# Minibinder design against a bacterial cupin 2 domain protein

The target is a bacterial Cupin 2 conserved barrel domain-containing protein, possibly a single domain of it.

Target sequence: MREQKENMPVAMEQPGFKLLSPGAWGGMVVEYCECTERIDLGPMMEGLPDDKCPCPHWGYMLKGALHLQYADGTEEVIKDGDLYYMPEGHTGWFEPRSAMIIFSPEAEQKVVAEHIAKKMQG

Starting binder (90 residues): GKDMKKIEKLGKELLAKIKSGKYSKKEIQALNKAFADEVEKIVKKTTDKKVMRLAVNTAVELALETIDRYGLAEAGRLFALMFFIKKKLN

Structure prediction before any mutation:
């Protein structure tokens, strides 16, 4: 199976940030992430274990950079041209004009998405 | 009011369809989109924060059930609605 970016459904969208996904392929959620502005992941992660994402990610950084901080205090920058493995326990922020391809295990990614939805409750 | 009753009715009907398991992924995605589009029209013109809070809470309930029974992609338009409403509330 294969898909063009232009045909991927919008999975999440807010000003300056867009996440596209055709769903899960072979048990991995496939995502295309774009941002035009600096995007801080911290607020979305609040309330997860250690206020960090418990879902590991694999993929490729297409453009820009993602600055990561892990629960053990380790820091990492994933920049354009990097193949990457992002273990669980991360938070961080995107530089403006960043884009990346993300593959994530479906069960762990659902936990994060449910958390984000619950934070939207009023 | 009329807006709150409409949102409640649309939400209950769609939630029942999601829970039934009788619809395809594409059908659920389209139904969630139709709900979100209709509710967004109400939210765009209202100044009543109770209407906006009901709208976001209904969208959350639908998204949680959609993720549980179908997947993340099928809930995507509902997330877009949530963020739109939260921005307007702030």
């Amino acid at each position: 199976m294969r898909e063009q970016k232009e045909n991927m459904p919008v999975a999440m969208e807010q000003p300056g940030f867009k996440l596209l996904s055709p769903g899960a392929w072979g048990g991995m959620v496939v995502e295309y992430c774009e941002c035009t502005e600096r995007i801080d992941l911290g607020p979305m992660m609040e309330g997860l274990p250690d206020d960090k994402c418990p879902c590991p990610h694999w993929g490729y950084m297409l453009k820009g950079a993602l600055h990561l901080q892990y629960a053990d205090g380790t820091e990492e920058v994933i920049k354009d041209g990097d193949l990457y493995y992002m273990p669980e326990g991360h938070t961080g922020w995107f530089e403006p004009r960043s884009a990346m391809i993300i593959f994530s295990p479906e069960a762990e990614q659902k936990v994060v998405a449910e958390h984000i939805a619950k934070k939207m409750q009023g | 009011g009329k807006d709150m009753k409409k949102i409640e009715k649309l939400g209950k009907e769609l939630l029942a369809k999601i829970k039934s398991g009788k619809y395809s992924k594409k059908e659920i995605q389209a139904l969630n989109k139709a709900f979100a589009d209709e509710v967004e029209k109400i939210v765009k013109k209202t100044t009543d924060k109770k209407v906006m809070r009901l709208a976001v809470n209904t969208a959350v309930e639908l998204a949680l059930e959609t993720i549980d029974r179908y997947g993340l992609a099928e809930a995507g338009r509902l997330f877009a609605l949530m963020f739109f409403i939260k921005k307007k509330l702030n």

The site spans the target's C-terminal helix and tail (Gln109 to Gly122), the stretch from Pro9 to Gln14, the Ser21 to Gly23 loop and Val29. The binder meets it mainly with helices 3 and 4. All structures and binding effects here are computational predictions, with no experimental measurements behind them.

Each design mutates the current lead, initially the starting binder, and is compared with it. Mutations always refer to the binder.

1. G76A leaves predicted binding unchanged. Gly76 in binder helix 4 only grazes target Val10 and Ala11, while alanine rests against Ala11. The methyl group seems to fit without adding much, and it is not kept.

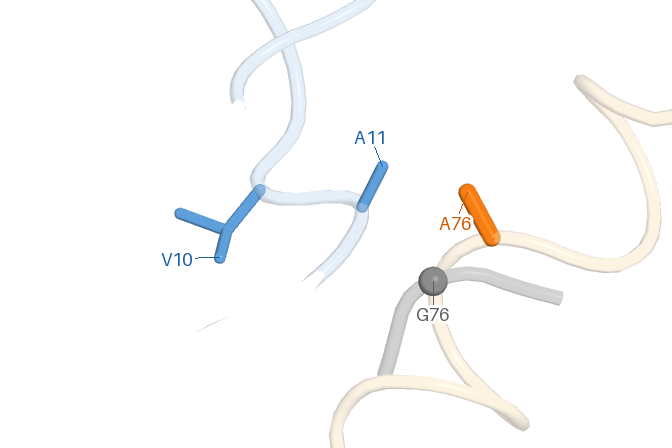
G76A beside target Val10 and Ala11, with the old side chain in gray, the new one in orange and target residues in blue. Here and below, any dashes link polar atoms that lie close in one sampled model; the discussion ignores those that don't recur across predictions.

2. F79V is predicted to impair binding severely. Phe79 in binder helix 4 lies against target Met12, Ala113, Ile116 and Ala117, bridging a strand and the helix. With valine the binder cannot be placed reliably, probably because the short side chain leaves this hydrophobic patch unfilled.

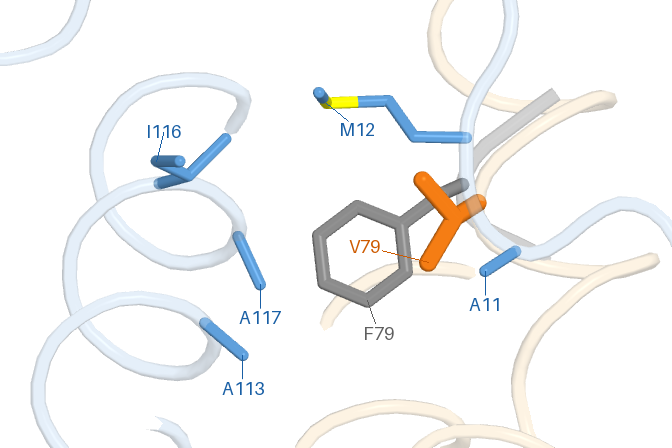
F79V with target Met12, Ala113, Ile116 and Ala117.

3. D68W is predicted to bind worse. Asp68 in binder helix 3 lightly touches target Lys110, whereas tryptophan finds no lasting partner. Binder Ile67 loses its backbone hydrogen bond to Lys110, although binder Phe83 reaches target Met44. Removing a negative charge near the lysine may contribute to the loss.

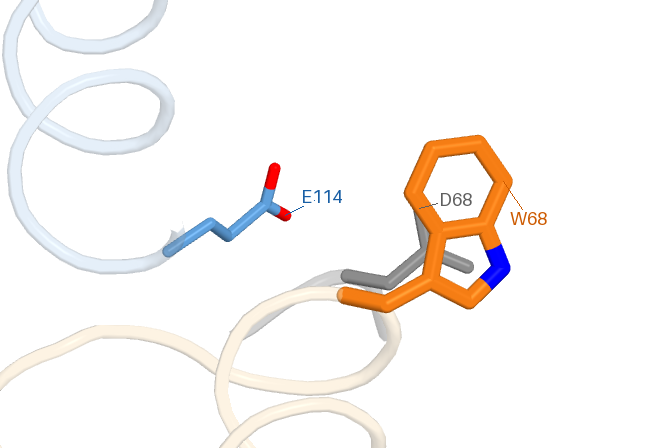
D68W with target Glu114.

4. L72T is predicted to improve binding greatly, and this design becomes the current lead. Leu72 in binder helix 4 sits against target Gln109 and Ala113. Threonine keeps both contacts and adds a hydrogen bond to Gln109, suggesting that a small hydroxyl-bearing side chain suits this partly polar spot.

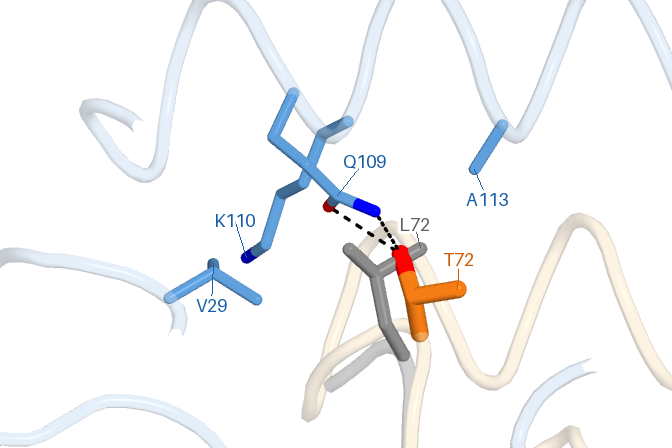
L72T with target Val29, Gln109, Lys110 and Ala113.

5. For N57I, the predicted effect is strongly negative. Asn57 in binder helix 3 hydrogen-bonds to the backbone of target Gly122. Isoleucine's side chain cannot do so and makes no stable contact. New polar links, from binder Asp68 to target Lys110 and binder Lys86 to Gly122, do not compensate, so the asparagine appears to be an important hold on the tail.

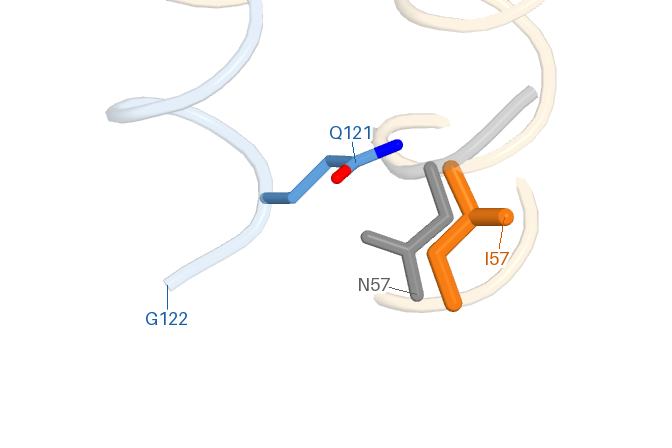
N57I with target Gln121 and Gly122.

6. V60I+I67L+Y70F, all in helix 3, is predicted to bind much worse. Ile60 keeps target Met120 and Gln121 but loses Ala117. Leu67 keeps target Ala113 and Glu114 but loses the packing and backbone hydrogen bond with Lys110. Binder position 70 stays peripheral. Changes in side-chain shape may disturb the fit between the helices, but no single mutation can be blamed.

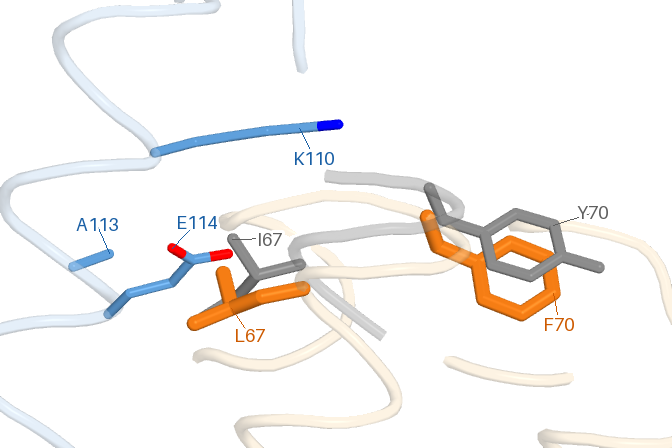
I67L and Y70F with target Lys110, Ala113 and Glu114.

7. With K50D+V56L+T72L, predicted binding is sharply reduced. Binder position 50 has no persistent contact either way, and Leu56 meets target Met120 as valine did. Leu72 touches target Val29, Gln109 and Lys110 but cannot make threonine's hydrogen bond. This reversal of design 4 is the likeliest cause, though the other mutations may contribute.

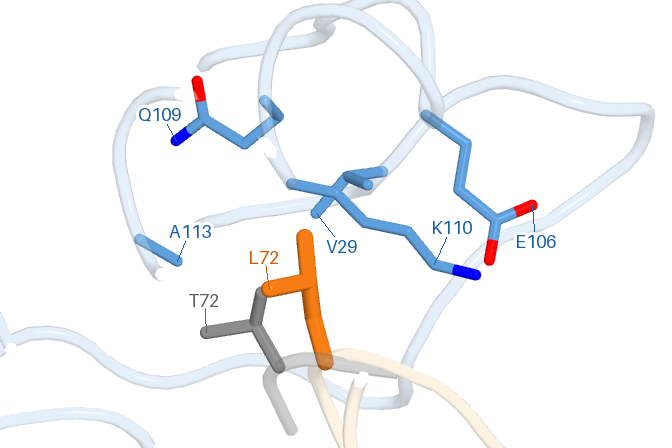
T72L with target Val29, Gln109, Lys110 and Ala113.

8. E74Y+F79Y+K86R is predicted to be helpful, and all three helix 4 mutations join L72T in the current lead. Tyr74 brushes target Pro9 and Pro22, where glutamate had no regular contact. Tyr79 still covers target Met12, Ile116 and Ala117 and now hydrogen-bonds to the backbone of Ala113. Arg86 stays against target Met120 and adds hydrogen bonds to the backbones of Met120 and Gly122. Elsewhere, binder Arg53 reaches Gly122, and target Lys110 trades its hydrogen bond with binder Ile67 for a salt bridge with binder Asp68. The added polar contacts may explain the gain, but the credit belongs to the set.

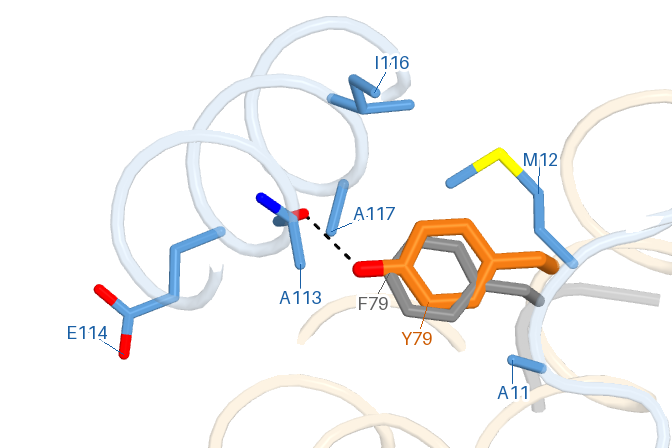
F79Y with target Met12, Ala113, Ile116 and Ala117.

9. V56A+V60S+R86K is predicted to be harmless, with no gain, and is not kept. Ala56 nearly loses target Met120, and Lys86 lacks arginine's hydrogen bonds. Ser60 gives up valine's packing against target Ala117 and Met120 but hydrogen-bonds to the Ala117 backbone and to Gln121. These bonds may offset the lost contacts.

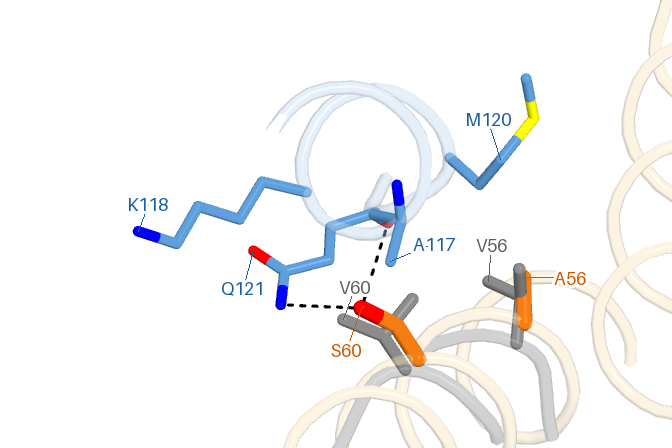
V60S and V56A with target Ala117, Met120 and Gln121.

10. V60W is predicted to be very harmful. Binder Val60 fits against target Ala117, Met120 and Gln121, and tryptophan yields no trustworthy model of the complex. Since serine is tolerated in design 9, the likely problem is too much bulk between closely apposed helices.

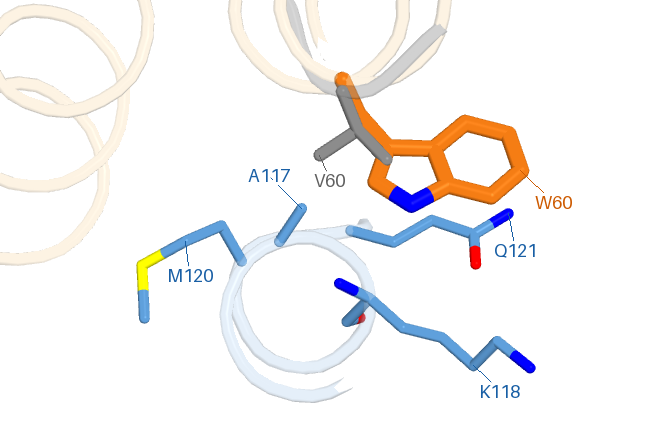
V60W with target Ala117, Lys118, Met120 and Gln121.

11. With A80K, predicted binding is improved, and the mutation enters the current lead. Both alanine and lysine at this helix 4 position only skim target Glu13, while binder Thr72 gains some packing against target Gln109. Attraction between lysine and glutamate is plausible, but no salt bridge appears and the contacts do not clearly explain the gain.

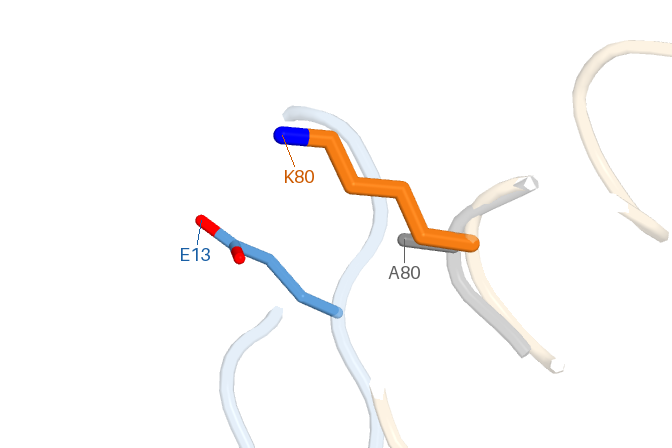
A80K with target Glu13.

12. Q29W is predicted to impair binding. In the current lead, Gln29 of binder helix 2 just reaches target Pro9. Tryptophan lies against that proline and hydrogen-bonds to the backbone of target Val10, while binder Tyr74 bonds to the backbone of target Pro22. These added contacts leave the decline unexplained.

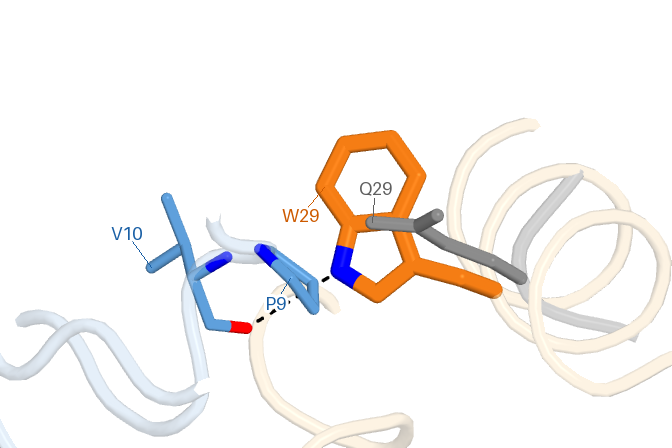
Q29W with target Pro9 and Val10.

13. V56W is predicted to bind far worse. Val56 in binder helix 3 contacts target Met120, and with tryptophan no dependable binding arrangement emerges. Alanine is tolerated here in design 9, which suggests that the large ring crowds the space around the methionine.

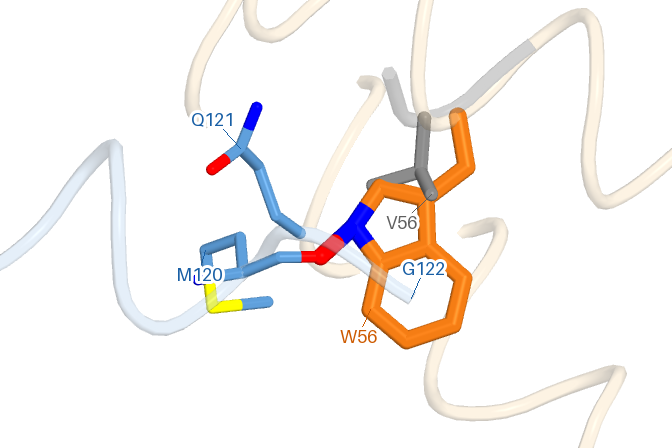
V56W with target Met120, Gln121 and Gly122.

14. With R86K alone, predicted binding is unchanged, and the current lead keeps arginine. Lysine still lies against target Met120 but drops the hydrogen bonds to the Met120 and Gly122 backbones, and binder Arg53 loses Gly122. These contacts seem dispensable, so the gain in design 8 more likely involves E74Y, F79Y or both.

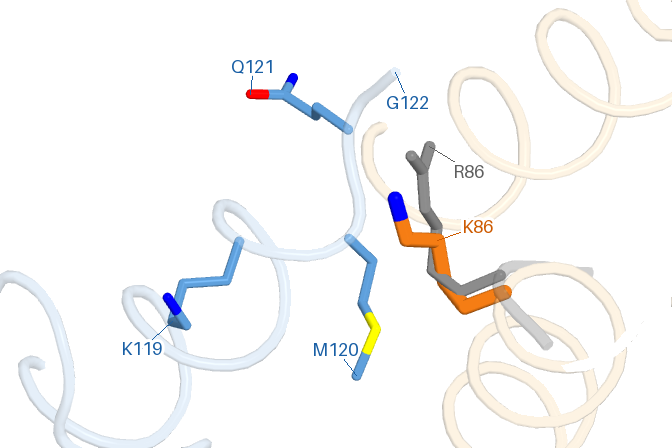
R86K with target Met120, Gln121 and Gly122.

15. The predicted effect of A16K is neutral, and it is not kept. Neither residue at this helix 1 position engages the target, which probably explains why the added charge matters little.

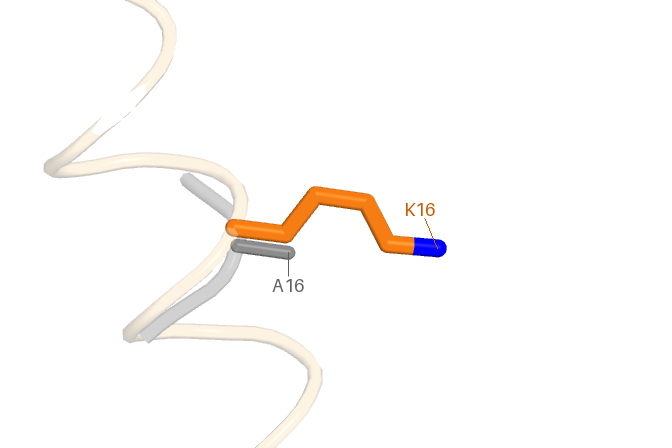
A16K, with no target residue near enough to be drawn.

16. A73G is predicted to be harmful. Ala73 in binder helix 4 rests on target Ser21, while glycine makes only faint contacts there and along target Pro9 to Ala11. Binder Tyr74 and Gly76 gain hydrogen bonds to the target backbone, but binder Thr72 loses its hold on target Gln109. Glycine's flexibility may loosen this end of the helix.

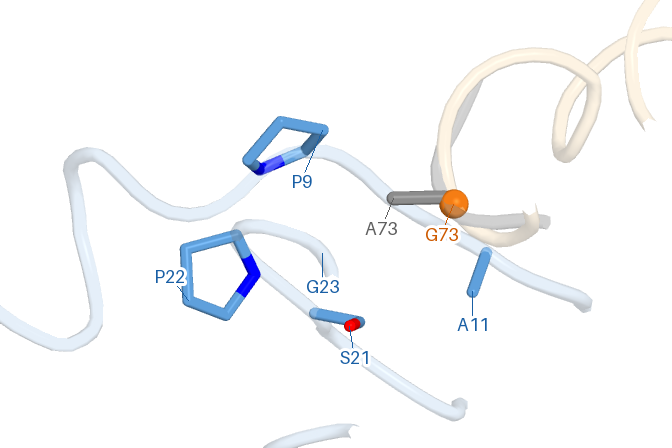
A73G with target Pro9, Ala11 and Ser21.

17. T72G+M82L+R86K is predicted to impair binding greatly. Gly72 loses target Gln109 and Ala113, Leu82 keeps target Met120 but loses Ala117, and Lys86 gives up arginine's hydrogen bonds. Binder Val56 and Asn57 also lose target Met120 and Gly122, respectively. Because R86K alone is neutral, T72G, M82L or both are probably responsible.

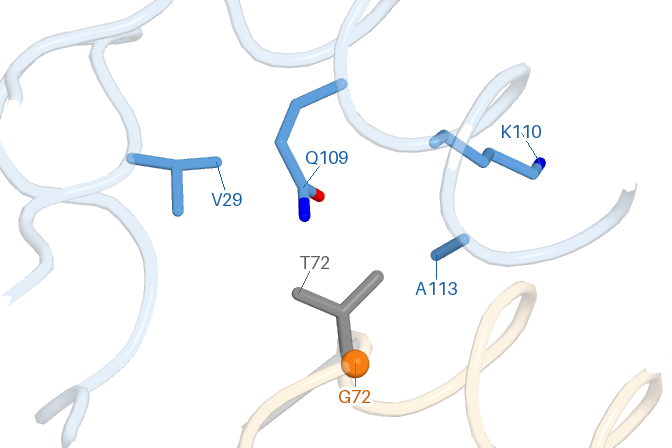
T72G with target Val29, Gln109, Lys110 and Ala113.

The best design overall is design 11, which carries L72T+E74Y+F79Y+A80K+K86R. It is predicted to bind far better than the starting binder, and its interface is modelled with confidence.

Final sequence: GKDMKKIEKLGKELLAKIKSGKYSKKEIQALNKAFADEVEKIVKKTTDKKVMRLAVNTAVELALETIDRYGTAYAGRLYKLMFFIRKKLN

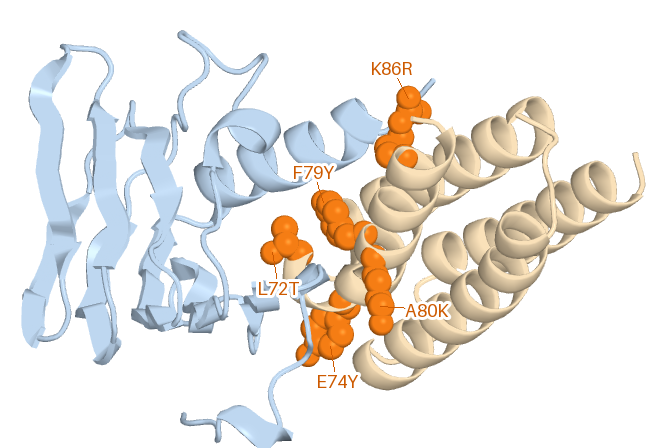
The final complex, with the target in pale blue, the binder in pale orange and side chains that differ from the start as orange spheres.

The predictions favor a binder with a hydrophobic center and polar anchors at either end of the target helix. At the center, they favor an aromatic residue at binder position 79, between target Met12 and the helix. Binder Val56, Val60, Met82 and Phe83 surround target Met120, joined by either arginine or lysine at 86, while binder Leu64 and Ile67 line the helix. The favored anchors are binder Thr72, bonding to target Gln109, and binder Asn57, bonding to the backbone of target Gly122. Binder Asp68 near target Lys110, Ala73 on target Ser21 and Lys80 near target Glu13 are also preferred over the alternatives tried.

The predictions disfavor tryptophan at binder positions 29, 56, 60 and 68, valine at 79, glycine at 73 and hydrophobic replacements for either anchor. Positions 56 and 60 appear best kept compact, and extra contacts alone do not ensure better predicted binding.